The target is a cyclophilin-like domain-containing protein from Candidatus Nitrosotalea sp. TS.

Target sequence: MSKIDLTLSLKGKAQMKIELKRHLAPKTVGAILRALPLEGNSHMMSNSIAFMDTSLAAGGEKLRTQFKKGEIGFMASNGSICFFLEDVPSTKLMTLVGKITSNLEALKEIKPGDIFSISQEGT

Starting minibinder sequence: NFDNLDPDELEFLFEFVEEQGPVFRRFRRRNRGRRGASFREFYRFARSLPDFEDDDEDIEEAWRKAWALYNRYYQ

Structure prediction before any mutation:
């Protein structure tokens, strides 16, 4: 399956749907899928990028610095999965892995201590 | 060379080719089984289909690799 639908949860608060696309980054997407379910601390950078910590050790793959609102990146340097709330014309090098397909605005409600979870949908 | 591809990429490409099998077979039928069609000709055909999704550089590269894989292993 080239497109993989997953659930992103802000635990106890909200659920979002996300779609990973293997053609964008087959190695990185593969690493994410093998690690499911994932949990990690939530963070917010500049009100533009929400991200979760992971222990994933995937290398860089098709790295870029420009991301659009709703896209999902993986920062190989620290293992973070990043969710873009706005267009970001210049950021750190990341791998594009997919997009948020529903309820993006819920990510704006992250508070210190909130936990992200990514899990399979309808398994 | 497919022998040197990362296993995750190779697995993706085989699954993609199988998933898109009808597209490859329709193209071969359209060309009456002729060999030697270019990727450009094939991709123009694939993009013309009503259910074609994601028309970006990353999807085109995936189709290019899939086209090469199809011609080598599936004919």
């Amino acid at each position: 399956m080239s497109k993989i639908d997953l659930t992103l949860s802000l635990k106890g608060k909200a659920q979002m749907k996300i779609e990973l696309k293997r053609h964008l980054a087959p190695k990185t997407v593969g690493a994410i899928l093998r690690a499911l379910p994932l949990e990690g601390n939530s963070h917010m950078m500049s009100n533009s990028i929400a991200f979760m910590d992971t222990s994933l050790a995937a290398g860089g793959e098709k790295l870029r610095t420009q991301f659009k609102k709703g896209e999902i990146g993986f920062m190989a340097s620290n293992g973070s999965i990043c969710f873009f709330l706005e267009d970001v014309p210049s950021t750190k090098l990341m791998t594009l892995v997919g997009k948020i397909t529903s309820n993006l605005e819920a990510l704006k409600e992250i508070k210190p201590g909130d936990i992200f979870s990514i899990s399979q949908e309808g398994t | 060379n497919f022998d040197n591809l990362d296993p995750d990429e190779l697995e993706f490409l085989f699954e993609f080719v199988e998933e898109q099998g009808p597209v490859f077979r329709r193209f071969r039928r359209r060309n009456r089984g002729r060999r030697g069609a270019s990727f450009r000709e094939f991709y123009r055909f694939a993009r013309s289909l009503p259910d074609f999704e994601d028309d970006d550089e990353d999807i085109e590269e995936a189709w290019r690799k899939a086209w090469a894989l199809y011609n080598r292993y599936y004919q």

Every structure here, and the effect of every mutation, was predicted by computer rather than measured.

The first design made two mutations in the binder's first helix, F12I+E15N. F12 had rested against the target's S2, R22 and H23, while E15 had formed a salt bridge with that same R22 and a hydrogen bond to the backbone of target M1. Predicted binding was far weaker, with no reliable placement of the binder, so the starting sequence remained the incumbent, or best design so far. Losing an aromatic ring and a negative charge around R22 probably hurt, though the two effects could not be separated.

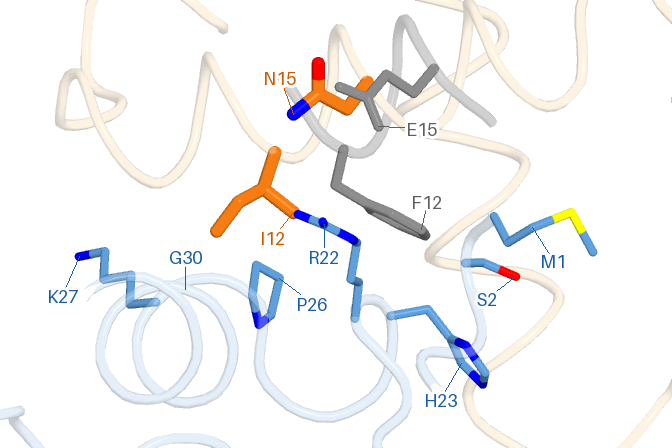
F12I+E15N near target M1, S2, R22 and H23, with old side chains in gray, new ones in orange and target residues in blue. These views use one predicted model apiece and draw its polar contacts as dashes; the discussion ignores those that don't recur across predictions.

F16R replaced a first-helix phenylalanine that only grazed the target's S2. The modelled interaction got weaker, and the binding geometry became uncertain. So faint a contact hardly explains the loss, but the ring may have helped support the binder's own fold.

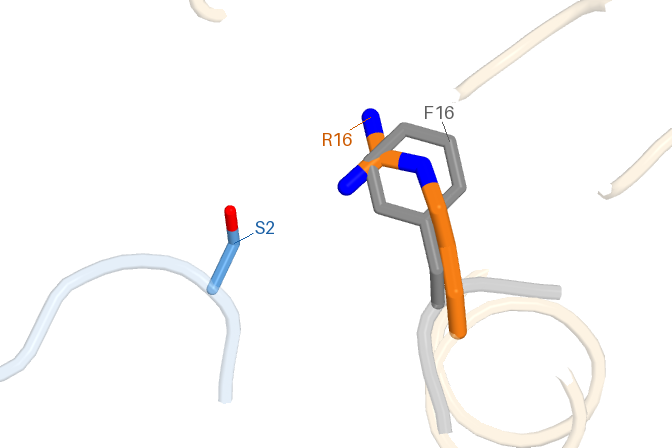
F16R beside the target's S2.

Next came E9V, at a first-helix glutamate that lay against target P26. Predicted affinity was essentially unchanged, and the incumbent stayed. Valine kept the proline contact, and binder E11 picked up a salt bridge with target R22. Touching P26 apparently did not require a charge.

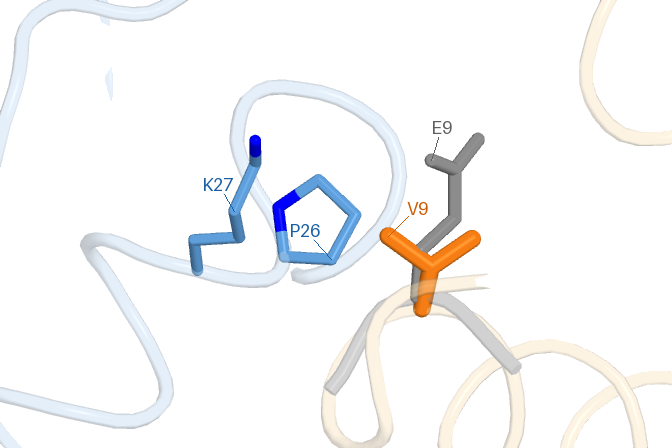
E9V with the target's P26 and K27.

E9Q changed the same neighbor of target P26 to glutamine, which has nearly the shape of glutamate but is neutral. This was computed to be unfavorable, and no dependable complex emerged. Since valine had been tolerated, lost charge cannot be the whole explanation. Perhaps a nonpolar side chain compensated by fitting against the proline ring in a way that a polar amide could not.

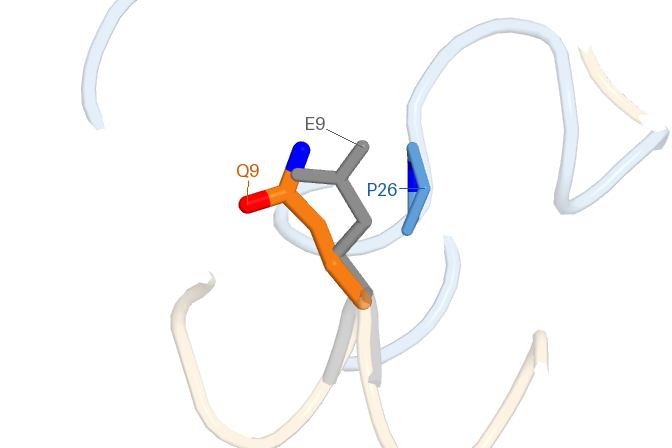
E9Q next to target P26.

With F16I, the ring that brushed target S2 gave way to a smaller, branched hydrophobic side chain. Predicted affinity was lower, and the binder's position was left unresolved. Arginine and isoleucine had now both fallen short, suggesting that the size or shape of phenylalanine mattered, although its target contacts did not reveal why.

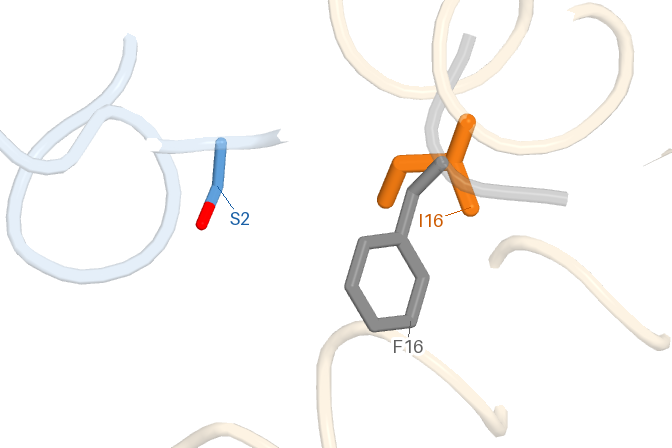
F16I alongside target S2.

E19R+I59E altered two helices at once. In the first, E19 had touched target M1 and hydrogen-bonded to S2; in the third, I59 had leaned on target H23. The result was a large predicted loss, with no trustworthy arrangement of the two proteins. Either reversing a charge near the start of the target chain or putting an acid in place of a hydrophobic contact could have been responsible.

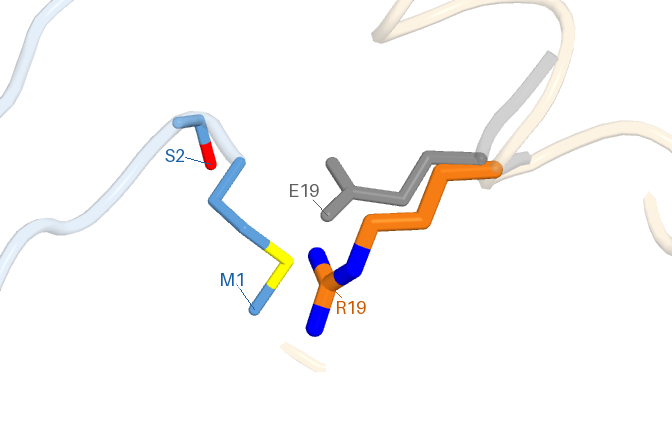
The E19R mutation of this pair, with target M1 and S2.

E53Y+D56H moved to the loop before the binder's third helix, where E53 had a salt bridge with target K3 and D56 made marginal contact with target H23. Predicted binding was weaker. Y53 still lay against K3 but could not pair with its charge, and H56 just reached target E71 and L96. Binder D55 gained contacts with target K21 and H23, while binder D58 left target L24. Removing two acids may have made the loop less suited to this lysine-bearing surface.

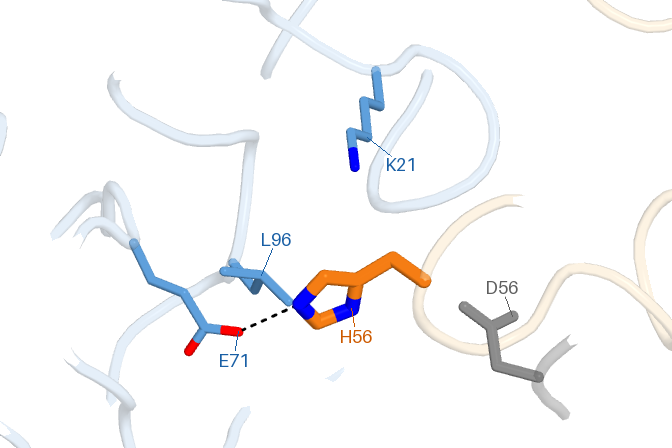
D56H with target K21, E71 and L96, the old binder superimposed on the new pose.

D56M changed only the loop aspartate that skimmed target H23. The modelled interaction got much weaker, and the binder had no well-defined position. The small original contact does not account for this. Aspartate often steadies loops by hydrogen-bonding to nearby backbone, so methionine may have removed a structural support as well as a useful charge.

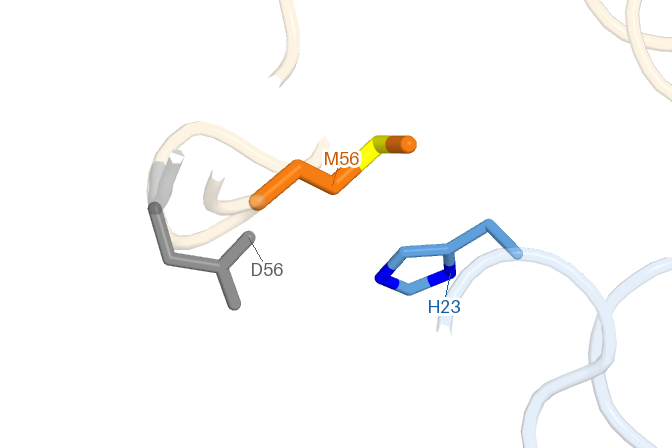
D56M near target H23, with the variant overlaid on the earlier design's pose.

E11K reversed the charge of a first-helix residue at the fringe of target R22. Predicted affinity held about level, and the mutation was not kept. The lysine also only grazed R22, which may be why its like charge was tolerated. In the binder's loop, D58 lost target L24 and R64, while E57 took up R64 and H23, and D56 met target K21.

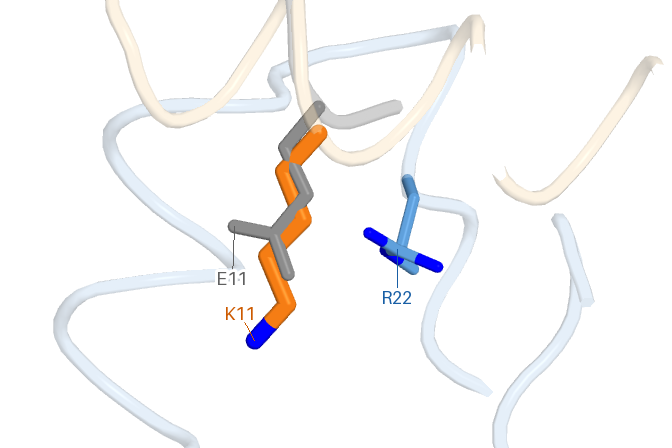
E11K beside the target's R22.

E9R put a long, positive side chain at the binder position resting on target P26. It was computed to be strongly unfavorable and yielded no credible binding geometry. With the target's K27 adjoining that proline, both charge repulsion and crowding were plausible. Either would fit arginine faring worse than glutamine or valine.

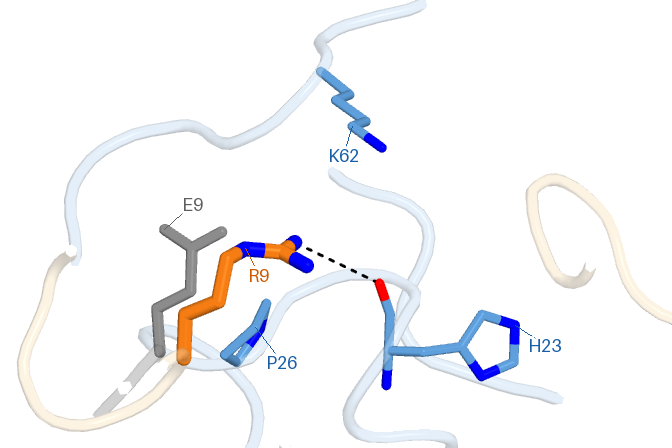
E9R among target H23, P26 and K62.

E11D shortened the glutamate at the edge of target R22 by one carbon while keeping its charge. Predicted binding was stronger, and this design became the incumbent. D11 formed a salt bridge with R22, probably because the shorter side chain presented its carboxylate in a better position. As lysine had cost little here, the bridge looked more like a bonus than a requirement.

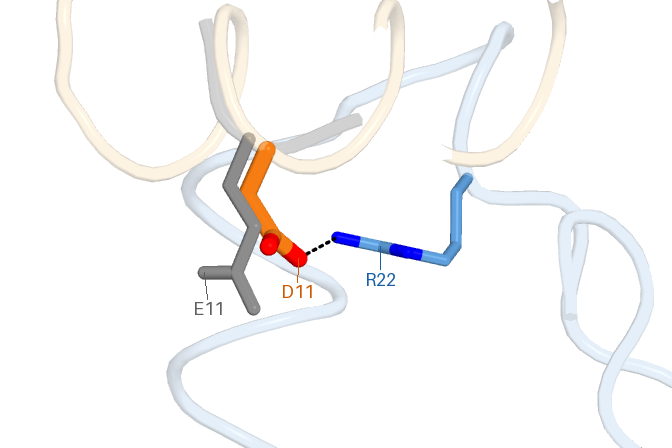
E11D with target R22.

On that background, D8N neutralized a first-helix aspartate that had lain against target K27 and formed a salt bridge with R34. Predicted affinity was far lower, and the complex could not be modelled with confidence. Asparagine is almost the same size as aspartate, so the negative charge near these two basic target residues was very likely what mattered.

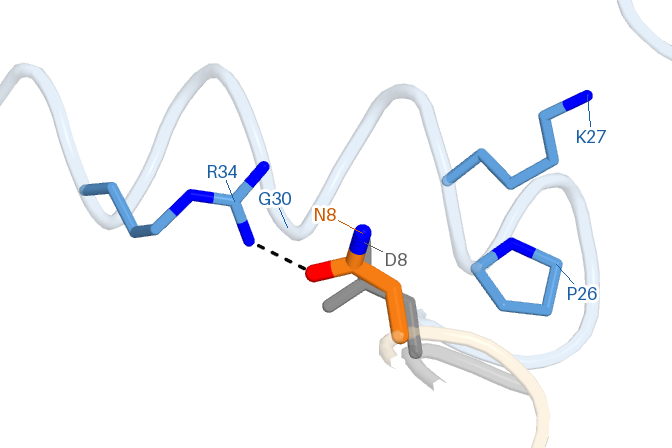
D8N with the target's P26, K27, G30 and R34.

F16S+D55H replaced both the ring near target S2 and a loop aspartate that, in this incumbent, paired with target K3. Together they brought a predicted loss. S16 touched target M1, but H55 found no lasting partner. Despite some new contacts, including binder D58 with target K62, the binder lost its links from D11, E15 and D56 to target R22, M1 and H23, respectively. The result fitted a preference for phenylalanine at position 16, but the missing acid could also have contributed.

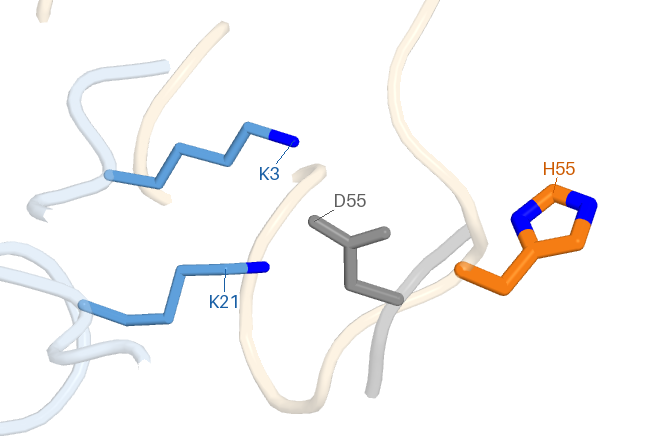
The D55H mutation of this pair, with target K3 and K21.

E53A trimmed away the loop glutamate that also formed a salt bridge with target K3. The modelled interaction was about as strong as before, so the incumbent stood. Alanine made no stable target contact, and the loop traded partners: among other shifts, binder D56 went from target H23 to K21, and the backbone of binder E57 bonded to H23. The bridge from position 53 seemed dispensable, perhaps because exposed ion pairs compete with water.

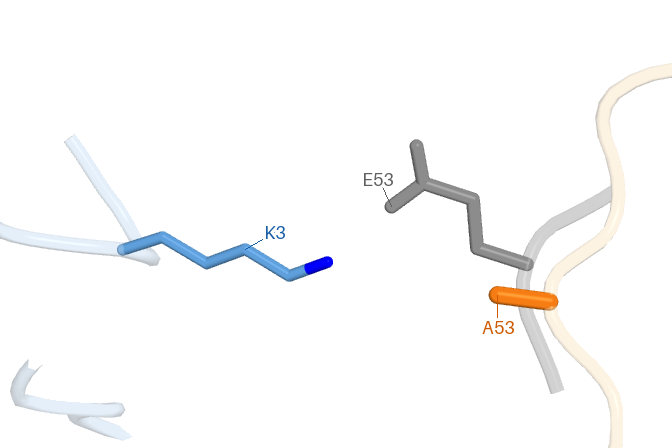
E53A near target K3.

E57R reversed the charge of a loop residue that had only a glancing contact with target R64. The change was computed to be favorable and joined E11D in the incumbent. R57 formed a salt bridge with target E71, hydrogen-bonded to the backbone of Q66 and lay against L96, while its own backbone bonded to target H23. Arginine's reach and multiple hydrogen-bond donors probably outweighed the cost of sitting near the positive R64. Nearby, binder D56 shifted to target K21, and binder D55 lost its bridge to target K3.

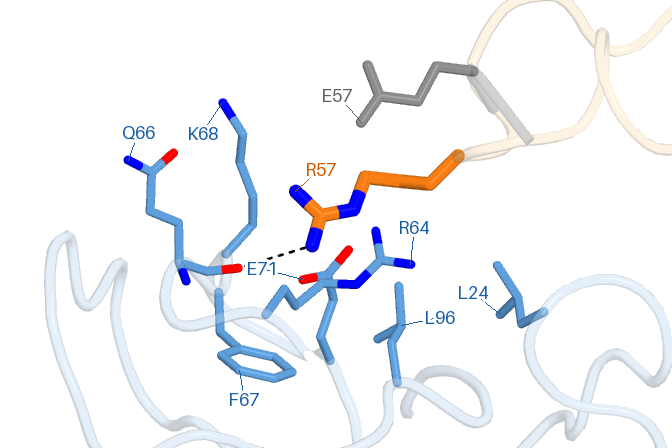
E57R among target residues including L24, R64, Q66, E71 and L96.

E19R was then tried without I59E. The incumbent's glutamate touched target M1 and hydrogen-bonded to the backbones of M1 and S2, with a further bond to the serine. Predicted binding was much weaker. Arginine retained the M1 contact and a hydrogen bond to S2 but lost the backbone bonds. A carboxylate can accept hydrogen bonds from backbone NH groups, whereas arginine's side chain is a donor, which likely explains the difference.

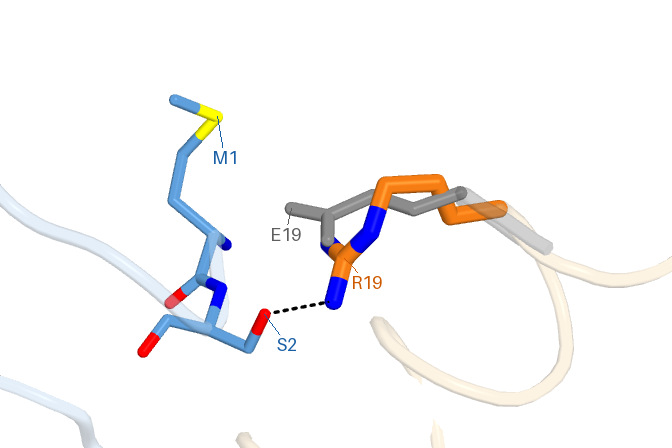
E19R beside target M1 and S2.

E15D+R47Y shortened the first-helix acid that engaged target M1 and R22, and replaced a second-helix arginine that had no persistent target contact. The pair gave a predicted gain, and both mutations were carried forward. D15 kept the R22 salt bridge and the hydrogen bond to M1's backbone, though it no longer nestled against M1, and Y47 had no regular target partner either. These contacts do not explain the gain. A less flexible acid or a less positive binder might have helped, but neither mutation was tested alone.

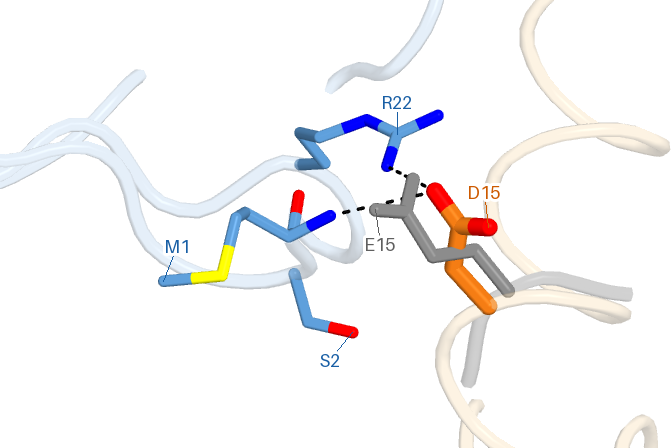
The E15D mutation of this pair, with target M1, S2 and R22.

E53Q swapped the loop glutamate paired with target K3 for its neutral amide. Predicted affinity hardly moved, and the incumbent was retained. Q53 made no consistent contact with the target, while binder D56 gained one with target H23. As with alanine, this suggested that the salt bridge from position 53 contributed little.

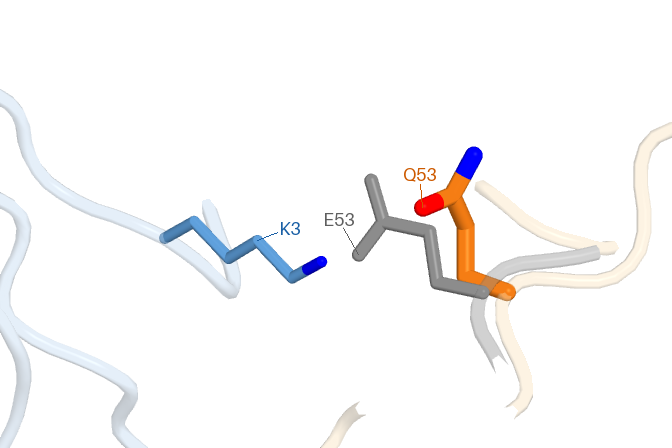
E53Q next to target K3.

The best design overall was E11D+E15D+R47Y+E57R, with a confidently modelled interface and far stronger predicted binding than the starting minibinder.

Final sequence: NFDNLDPDELDFLFDFVEEQGPVFRRFRRRNRGRRGASFREFYRFAYSLPDFEDDDRDIEEAWRKAWALYNRYYQ

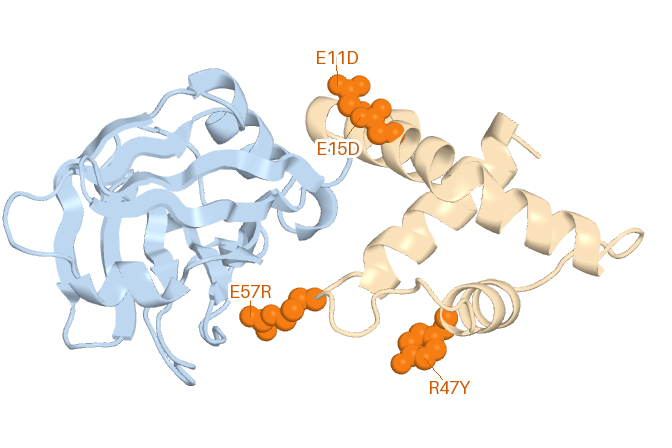
The final complex, with the target in pale blue, the binder in pale orange and the side chains that differ from the start as orange spheres.

Against this target's largely basic site, the predictions favored an acidic first helix with well-placed aromatic rings. The clearest preferences were for binder D8, facing target K27 and R34, and binder E19, bonding to the backbone at the start of the target chain. Between them, binder F12 covered target S2, R22 and H23, and an acid at binder position 15 linked M1 and R22, although these two positions were only changed in double mutants. Aspartate was favored at position 11, even though its salt bridge was not among the final contacts, and phenylalanine was preferred at 16 despite scarcely reaching the target.

In the binder's loop, the predictions favored aspartate at 56, which ended up paired with target K3 and K21, and arginine at 57, where it could reach target E71 and the Q66 backbone. Binder D58 met target L24 and R64, and binder I59 and A62 supplied nonpolar contacts to target H23, though none was tested individually. Position 53 tolerated alanine or glutamine, and position 9 tolerated valine. The changes to avoid, by these predictions, were neutralizing D8, putting arginine at 9 or 19 or glutamine at 9, and replacing F16 or D56 merely because their target contacts looked slight.